User: The target is an HPt domain-containing protein from Sphingobacterium: MSKFKIINPEVLKSSMMNNMEMVKQLINLYLTQGKVDFETLQSAVEARDLQEVASKSHHIKPTMEYIGATDLRILFQELEQKAKKNEPSDVIEETFSRLKKDFDTAMIELEAYSTSLVDA

The starting nanobody, numbered sequentially along the chain, is: QVQLQESGGGLVQAGGSLRLSCAVSGITFEEYNYYWYRQAPGKQRELVAIIALFDLTFYADSAKGRFTISRDNTKNTVYLQMDNLKPEDTAVYYCNARKPGAEYWGQGTQVTVSS

Predicted starting complex, target first:
Amino acid sequence: MSKFKIINPEVLKSSMMNNMEMVKQLINLYLTQGKVDFETLQSAVEARDLQEVASKSHHIKPTMEYIGATDLRILFQELEQKAKKNEPSDVIEETFSRLKKDFDTAMIELEAYSTSLVDA
Amino acid sequence: QVQLQESGGGLVQAGGSLRLSCAVSGITFEEYNYYWYRQAPGKQRELVAIIALFDLTFYADSAKGRFTISRDNTKNTVYLQMDNLKPEDTAVYYCNARKPGAEYWGQGTQVTVSS
Repeated sequence: MSKFKIINPEVLKSSMMNNMEMVKQLINLYLTQGKVDFETLQSAVEARDLQEVASKSHHIKPTMEYIGATDLRILFQELEQKAKKNEPSDVIEETFSRLKKDFDTAMIELEAYSTSLVDA
Repeated sequence: QVQLQESGGGLVQAGGSLRLSCAVSGITFEEYNYYWYRQAPGKQRELVAIIALFDLTFYADSAKGRFTISRDNTKNTVYLQMDNLKPEDTAVYYCNARKPGAEYWGQGTQVTVSS
């Protein structure tokens, strides 16, 4: 039974062919490089740089599949499309706000999952 | 239609080098992890190298220190640089692309290392 709201660690595990050392290393990259990528997206939203919002959303979007975060992938797709259509800043910011809430939760869940792997 | 087209194999002397290429079409290249596998006659296919998200790389013990996996997103191509080749590296080498829910294989390219 899944205890996570946003991620599905079985997807990540299966994607790395059950190699738990790779899983741990990849989680660390989500928690470091992944967060940096997200911060760059946030800065682009704040600067109203819609080209960069679309580009960074596109870049981050597929990485959500590998942790089973399907709702996040959908939100990144929405943000990418809204930026490409030059939608108003308040629409972009509202979509980003929903996305940030779920992304922050996913990072907390990844850290919790990673800790459980060390203790096992 | 999805195609993974390997190239760069051939006959090489022990101690030599080869670079394998895997040209990818029909998928969104950057969304996949890429793998090189090899299979010698009479043996099971074995993993050689992985390039995953965030350019995280992983190598089988037999390849570590001698082989380098890389990719070029602008050319939709994955590479395996093989240095200091040994006769036991003789095999068909396969490119594999995977993401959740999807997996594709190339046809393989023969590498033969003579002593």

Reply: All structures and binding effects here are computed estimates that only experiments could confirm.

User: Would glycine in place of the binder's Asp55 make it better?

Reply: Probably, yes, and the mutation is kept. Neither residue at this CDR2 position holds a contact with the target. Next door, Leu56 gains contact with target Met22, while binder Glu31 loses its salt bridge to target Arg73. Glycine may help the loop turn, but the contacts don't settle the reason.

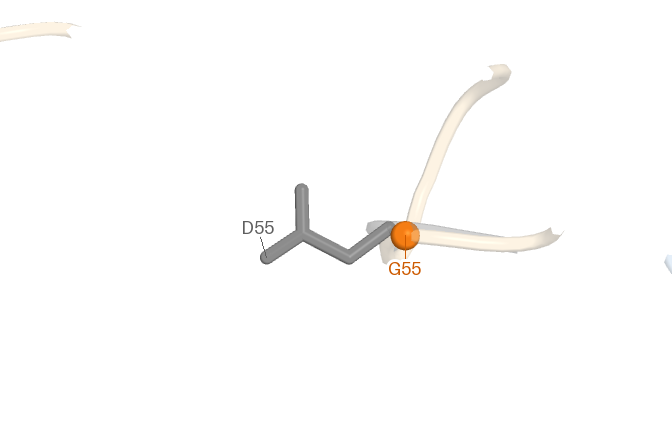
Glycine in place of Asp55, with old side chains gray, new ones orange and target residues blue, though none is close enough to draw here. Each close-up shows one of several predicted models, with close polar atoms joined by dashes; some don't hold up in repeat predictions, and the text doesn't count them.

User: Does glutamine in place of Asn33, in CDR1, weaken binding?

Reply: No, it is predicted to strengthen it, so this also carries forward. Both amides pack against target Tyr66 and hydrogen-bond to it through the backbone, and binder Leu56 loses its contact with target Met22. Nothing in these contacts explains the gain.

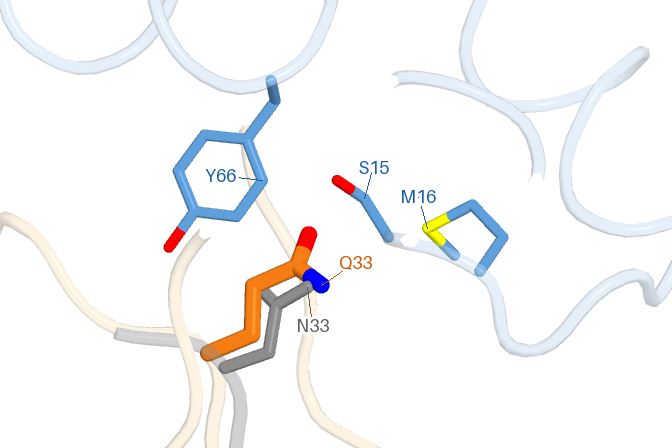
Glutamine in place of Asn33, near target Ser15, Met16 and Tyr66.

User: What's the binding outcome of asparagine in place of Leu56?

Reply: A predicted reduction. This CDR2 leucine rests against target Gln25, Leu26 and Leu29, whereas asparagine reaches only Leu29. A polar amide is probably a poor cover for this largely hydrophobic stretch of helix.

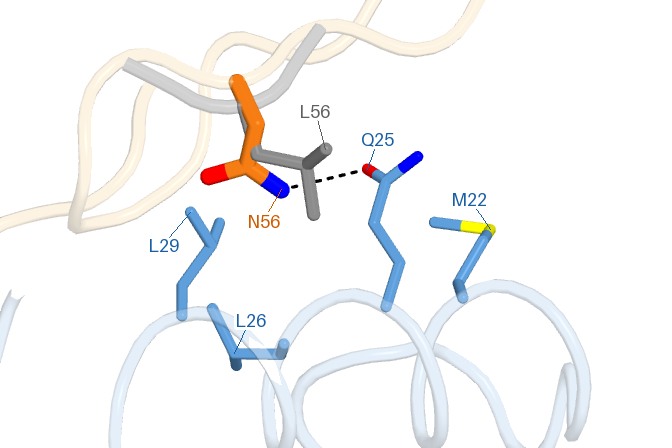
Asparagine in place of Leu56, near target Met22, Gln25, Leu26 and Leu29.

User: With leucine in place of Ala102, how does the binder compare with the best design so far?

Reply: It is expected to bind comparably, and alanine stays for now. Neither side chain at this CDR3 position makes a lasting contact with the target, so the added bulk seems to have nothing to grip.

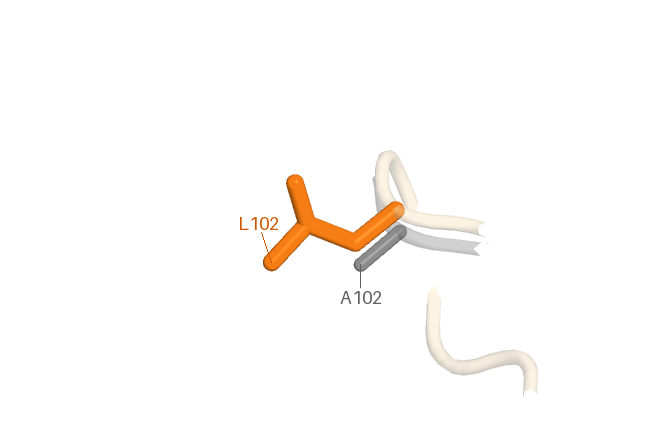
Leucine in place of Ala102, with no target residue close enough to draw.

User: Describe the change in predicted affinity with leucine in place of Lys99.

Reply: Predicted affinity falls. The CDR3 lysine forms a salt bridge with target Glu65 and lies against Tyr66. Leucine keeps the Tyr66 contact but has no charge to offer Glu65. Binder Arg98 gains contact with target Met17, which apparently cannot make up for the missing charge pair.

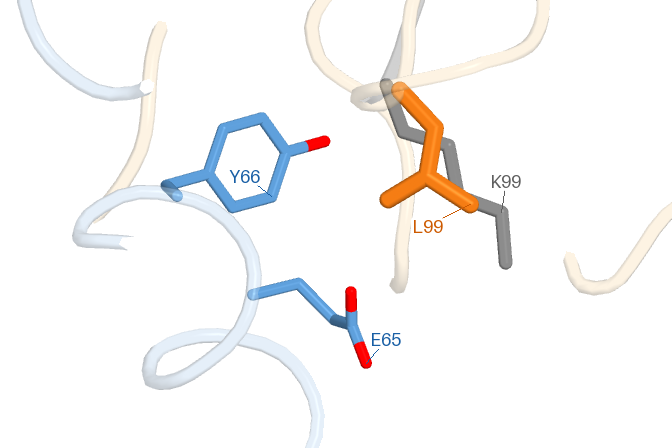
Leucine in place of Lys99, near target Glu65 and Tyr66.

User: Report the expected outcome of tyrosine in place of Glu31.

Reply: Likely comparable to the best design so far, so it is not adopted. The CDR1 glutamate touches target Pro62 and here pairs with Arg73 again, but it also sits near the like-charged Glu65. Tyrosine gives up both charge interactions, spreads over target His58, Lys61 and Pro62, and hydrogen-bonds to Lys61. The backbone bond to target Tyr66 remains, and binder Glu30 gains a hydrogen bond to target His58. It looks like an even trade.

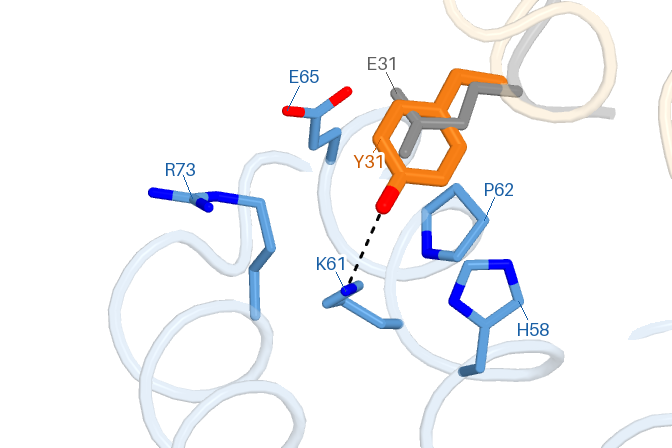
Tyrosine in place of Glu31, near target His58, Lys61, Pro62, Glu65 and Arg73.

User: Would leucine in place of Tyr35, together with asparagine in place of Pro100, make the binder better?

Reply: Probably not; it looks far worse. Leucine still meets target Met17 as tyrosine does, but asparagine keeps none of the CDR3 proline's contacts with target Val11, Glu65 and Tyr66. The binder shifts, bringing its Leu47 and Ala52 onto the target while its Glu31 leaves target Pro62 and Tyr66. Losing proline is a plausible cause, but this step cannot separate the two mutations.

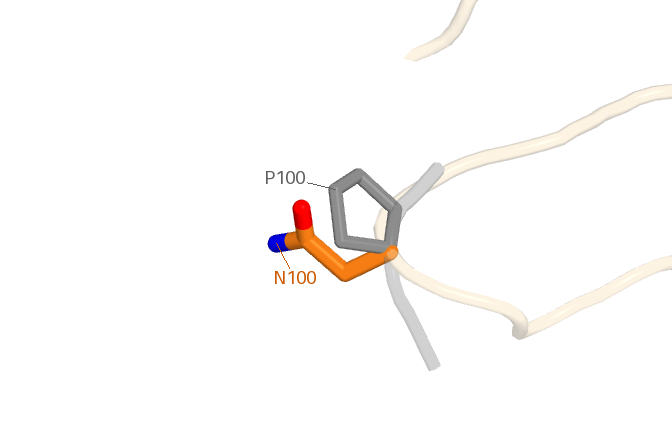
Asparagine in place of Pro100, with the old binder laid onto the new pose and no target residue close enough to draw.

User: Does asparagine in place of Phe54 weaken binding?

Reply: Yes, severely, according to the prediction. The CDR2 phenylalanine nestles among target Leu26, Leu29, Tyr30, Gln33 and Gly34. With asparagine, the binder cannot be placed reliably on the target at all. This suggests that the ring is an anchor that a small polar group cannot replace.

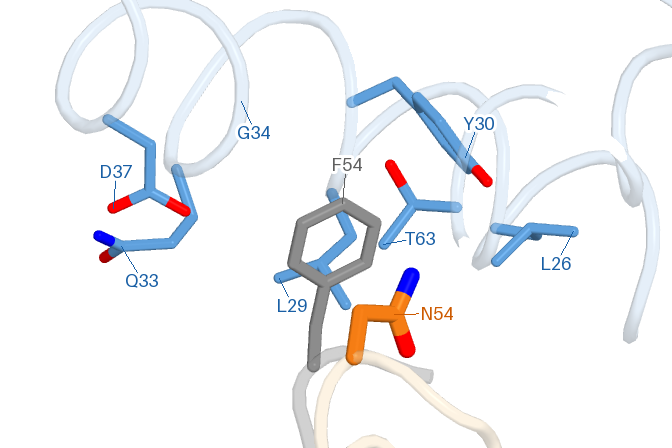
Asparagine in place of Phe54, with target Leu26, Leu29, Tyr30, Gln33 and Gly34 among the residues drawn.

User: What's the binding outcome of methionine in place of Phe54?

Reply: A large predicted reduction. Methionine touches target Leu29 and Tyr30 but misses Leu26, Gln33 and Gly34, and the neighboring binder Leu53 comes off Tyr30. Being hydrophobic seems insufficient here, since a thin, flexible chain does not fill the space as a broad ring does.

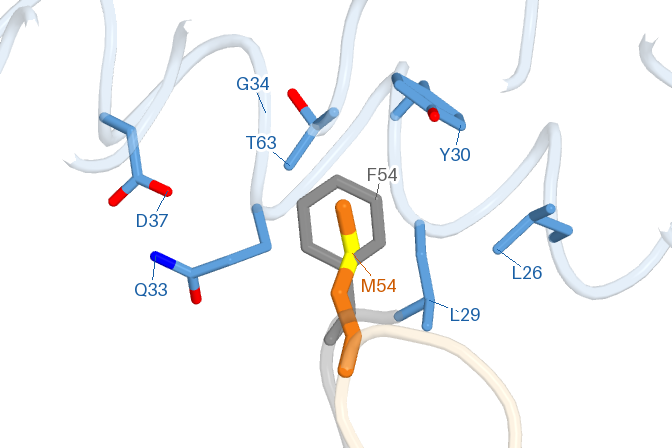
Methionine in place of Phe54, near target Leu26, Leu29, Tyr30, Gln33 and Gly34.

User: With phenylalanine in place of Leu53 and alanine in place of Pro100, how does the binder compare with the best design so far?

Reply: It is expected to bind far worse. In CDR2, phenylalanine keeps leucine's contacts with target Thr63 and Tyr66 but swaps Tyr30 for Pro62. Alanine retains only target Glu65, letting go of Val11 and Tyr66. Binder Lys99 loses its salt bridge, and binder Glu31 its backbone bond to Tyr66. Either mutation, or both, could be responsible.

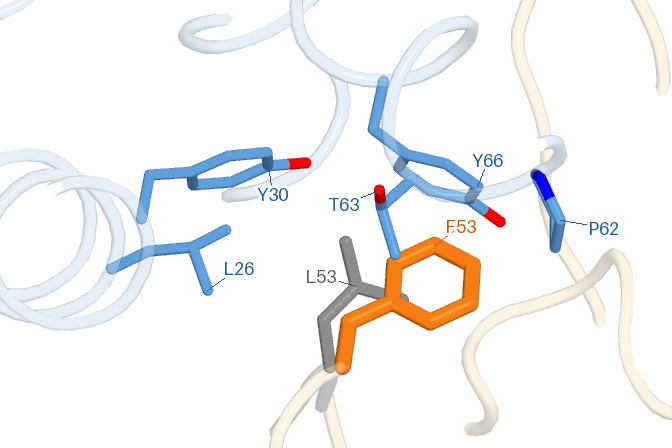
Phenylalanine in place of Leu53, near target Leu26, Tyr30, Pro62, Thr63 and Tyr66.

User: Describe the change in predicted affinity with phenylalanine in place of Tyr35 and leucine in place of Ala102.

Reply: Predicted affinity rises, and both mutations carry forward. Phenylalanine lies against target Met17 just as tyrosine does, while Leu102 stays off the target. Since Leu102 alone makes no clear difference, the gain probably comes from position 35. Dropping the hydroxyl may suit the nonpolar methionine, although the contacts are unchanged.

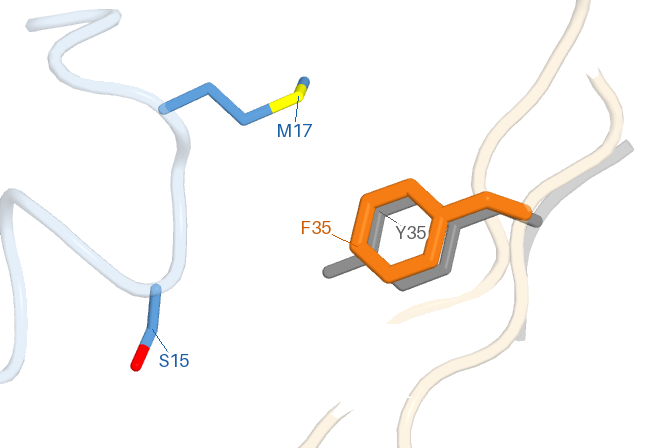
Phenylalanine in place of Tyr35, near target Ser15 and Met17.

User: Report the expected outcome of aspartate in place of Phe54.

Reply: Likely much impaired relative to the best design so far. As with asparagine, no trustworthy binding arrangement emerges. Aspartate lacks the ring that spans target Leu26 to Gly34, and burying a charge beside leucines would presumably add to the cost.

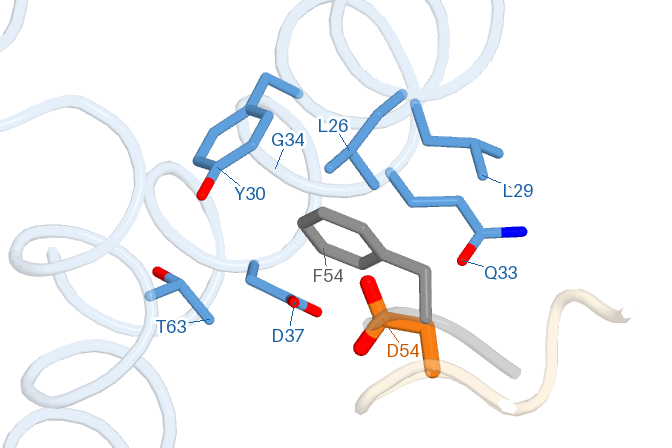
Aspartate in place of Phe54, laid onto the earlier design's pose near target Leu26, Leu29, Tyr30, Gln33 and Gly34.

User: Would tyrosine in place of Pro100 make the binder better?

Reply: Probably not; it looks far worse. Tyrosine keeps target Val11 but loses Glu65 and Tyr66. The effects reach CDR1, where binder Gln33 loses its backbone bond to target Tyr66 and binder Glu31 its salt bridge to target Arg73. Proline's compact, rigid ring probably both fits this spot and shapes the loop, which would agree with the two paired steps that replace it.

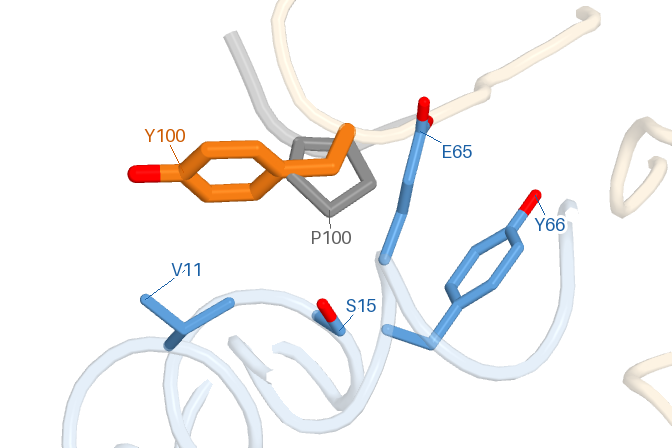
Tyrosine in place of Pro100, near target Val11, Ser15, Glu65 and Tyr66.

User: Does valine in place of Phe54 weaken binding?

Reply: Yes, a large loss is predicted. Of the target residues around the ring, valine reaches only Leu29, and binder Leu53 moves from target Tyr30 toward Pro62. Valine is nonpolar but apparently much too short.

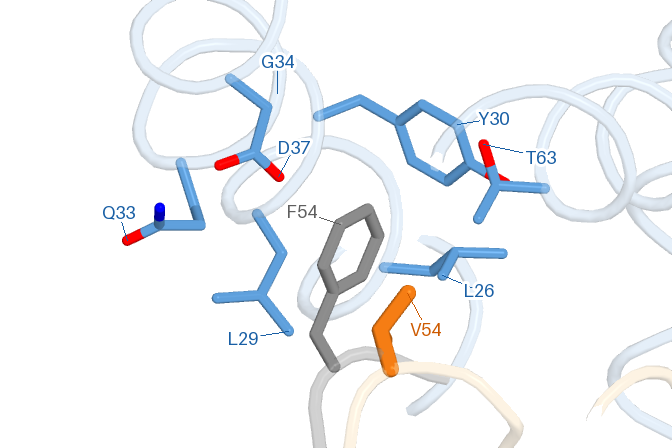
Valine in place of Phe54, near target Leu26, Leu29, Tyr30, Gln33 and Gly34.

User: What's the binding outcome of valine in place of Phe35, together with leucine in place of Phe54?

Reply: A large predicted reduction. Val35 falls short of target Met17, and Leu54 holds only target Leu29 and Tyr30, with binder Leu53 again leaving Tyr30. Binder Gln33 and Arg98 pick up contacts with target Ser15 and Met17, respectively. The pattern at position 54 resembles methionine's, but with both rings removed, neither mutation can be singled out.

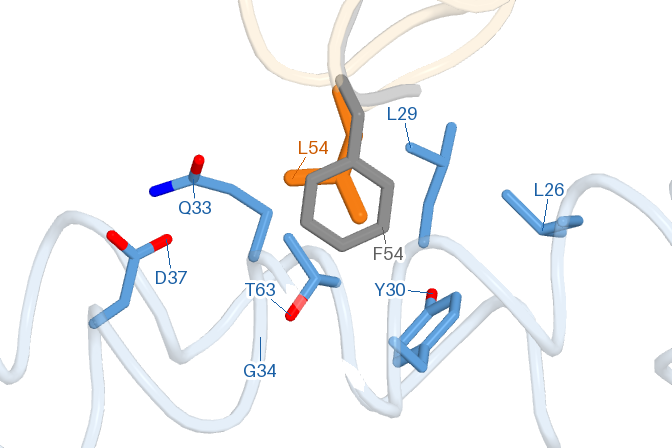
Leucine in place of Phe54, near target Leu26, Leu29, Tyr30, Gln33 and Gly34.

User: With phenylalanine in place of Glu31, how does the binder compare with the best design so far?

Reply: It is expected to bind comparably, so glutamate stays. Like tyrosine, phenylalanine covers target His58, Lys61 and Pro62 and keeps the backbone bond to Tyr66. It cannot hydrogen-bond to Lys61, which suggests that the ring is what offsets the lost salt bridge to target Arg73.

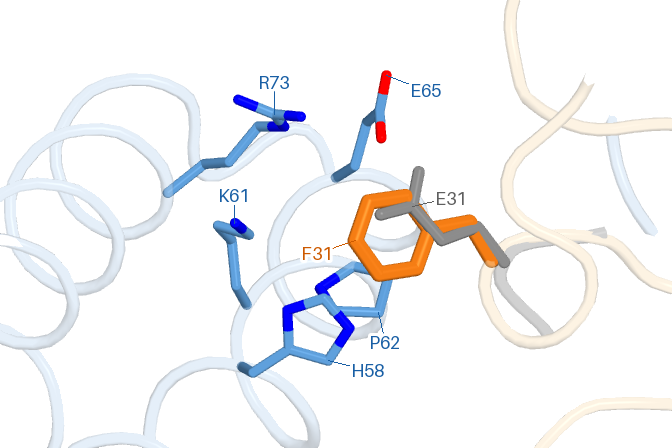
Phenylalanine in place of Glu31, near target His58, Lys61, Pro62, Glu65 and Arg73.

User: Describe the change in predicted affinity with proline in place of Leu56.

Reply: Predicted affinity falls sharply. Like asparagine, proline keeps target Leu29 but loses Gln25 and Leu26. In addition, binder Phe54 trades target Gly34 for Thr63, and binder Glu31 loses its salt bridge. Proline's constrained backbone may disturb the loop that positions Phe54, which could explain the greater cost.

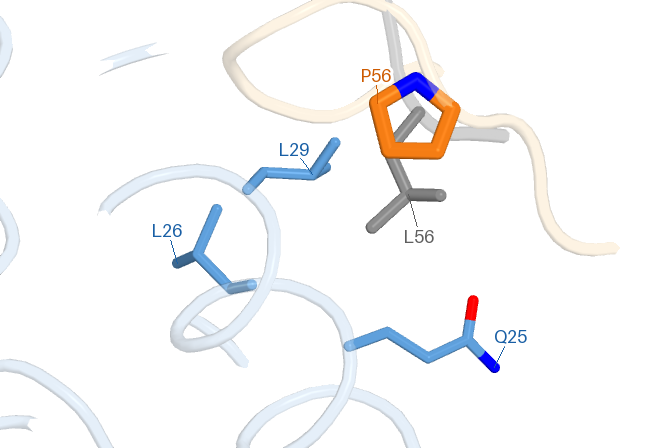
Proline in place of Leu56, near target Gln25, Leu26 and Leu29.

User: Report the expected outcome of tryptophan in place of Phe54.

Reply: Likely comparable to the best design so far, so phenylalanine remains. Tryptophan preserves all its contacts, reaches target Thr63 and adds a hydrogen bond to target Asp37. The site seems to accept a larger aromatic ring, though the extra contacts bring no clear predicted gain.

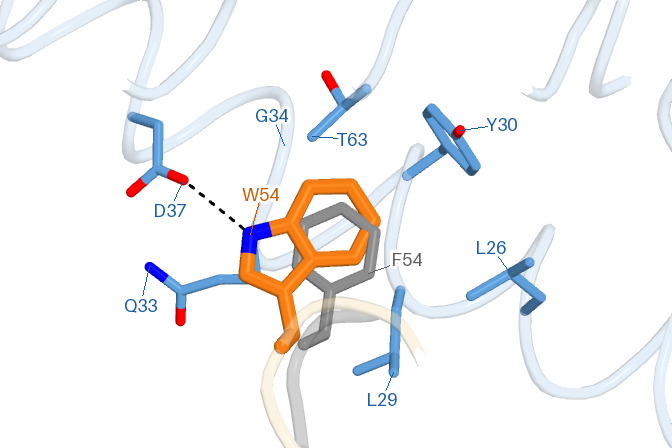
Tryptophan in place of Phe54, near target Leu26, Leu29, Tyr30, Gln33, Gly34, Asp37 and Thr63.

User: Would leucine in place of Glu31 make the binder better?

Reply: Probably not; it looks worse. Leucine keeps target Pro62 and the backbone bond to Tyr66, and it removes the like-charge encounter with Glu65. However, it has neither glutamate's salt bridge to Arg73 nor the rings' reach to His58 and Lys61. The position appears to need one or the other.

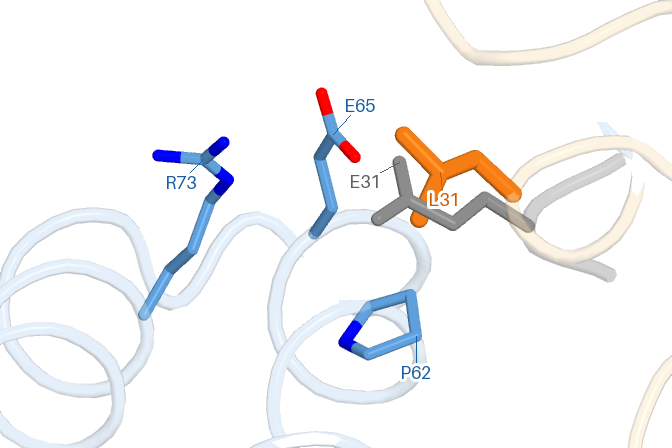
Leucine in place of Glu31, near target Pro62, Glu65 and Arg73.

User: Which design is best overall?

Reply: The one carrying Gln33, Phe35, Gly55 and Leu102. It is predicted to bind far better than the starting nanobody, with a confidently modelled interface. Its sequence is: QVQLQESGGGLVQAGGSLRLSCAVSGITFEEYQYFWYRQAPGKQRELVAIIALFGLTFYADSAKGRFTISRDNTKNTVYLQMDNLKPEDTAVYYCNARKPGLEYWGQGTQVTVSS

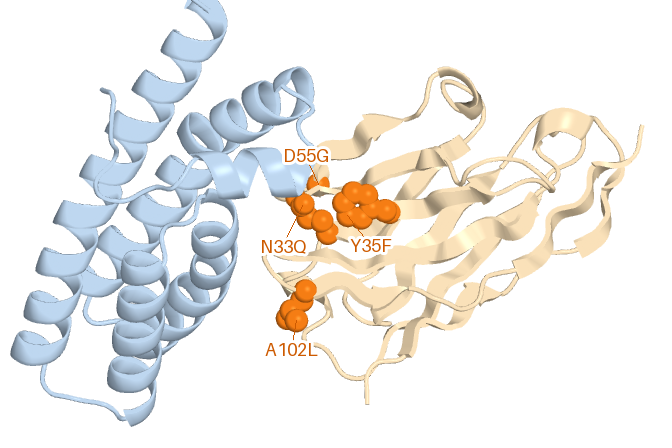
The final complex, with the target pale blue, the binder pale orange and side chains that differ from the start as orange spheres.

User: What does this target want from a binder?

Reply: The predictions favor a large aromatic side chain at binder position 54, phenylalanine or tryptophan, against the target helix from Leu26 to Gly34. Leucines flank it, with Leu56 covering target Gln25, Leu26 and Leu29, and Leu53 meeting Tyr30, Thr63 and Tyr66. Glycine is preferred to aspartate at 55.

Around target Glu65 and Tyr66, they favor proline at binder position 100, lysine's positive charge at 99 and glutamine over asparagine at 33. Phenylalanine at 35 appears to suit target Met17. Position 31 accepts either glutamate, pairing with target Arg73, or a ring lying across target His58, Lys61 and Pro62. Position 102 seems to matter little.

The changes to avoid are small, polar or aliphatic side chains at 54, asparagine or proline at 56, leucine at 31 or 99, and replacing Pro100.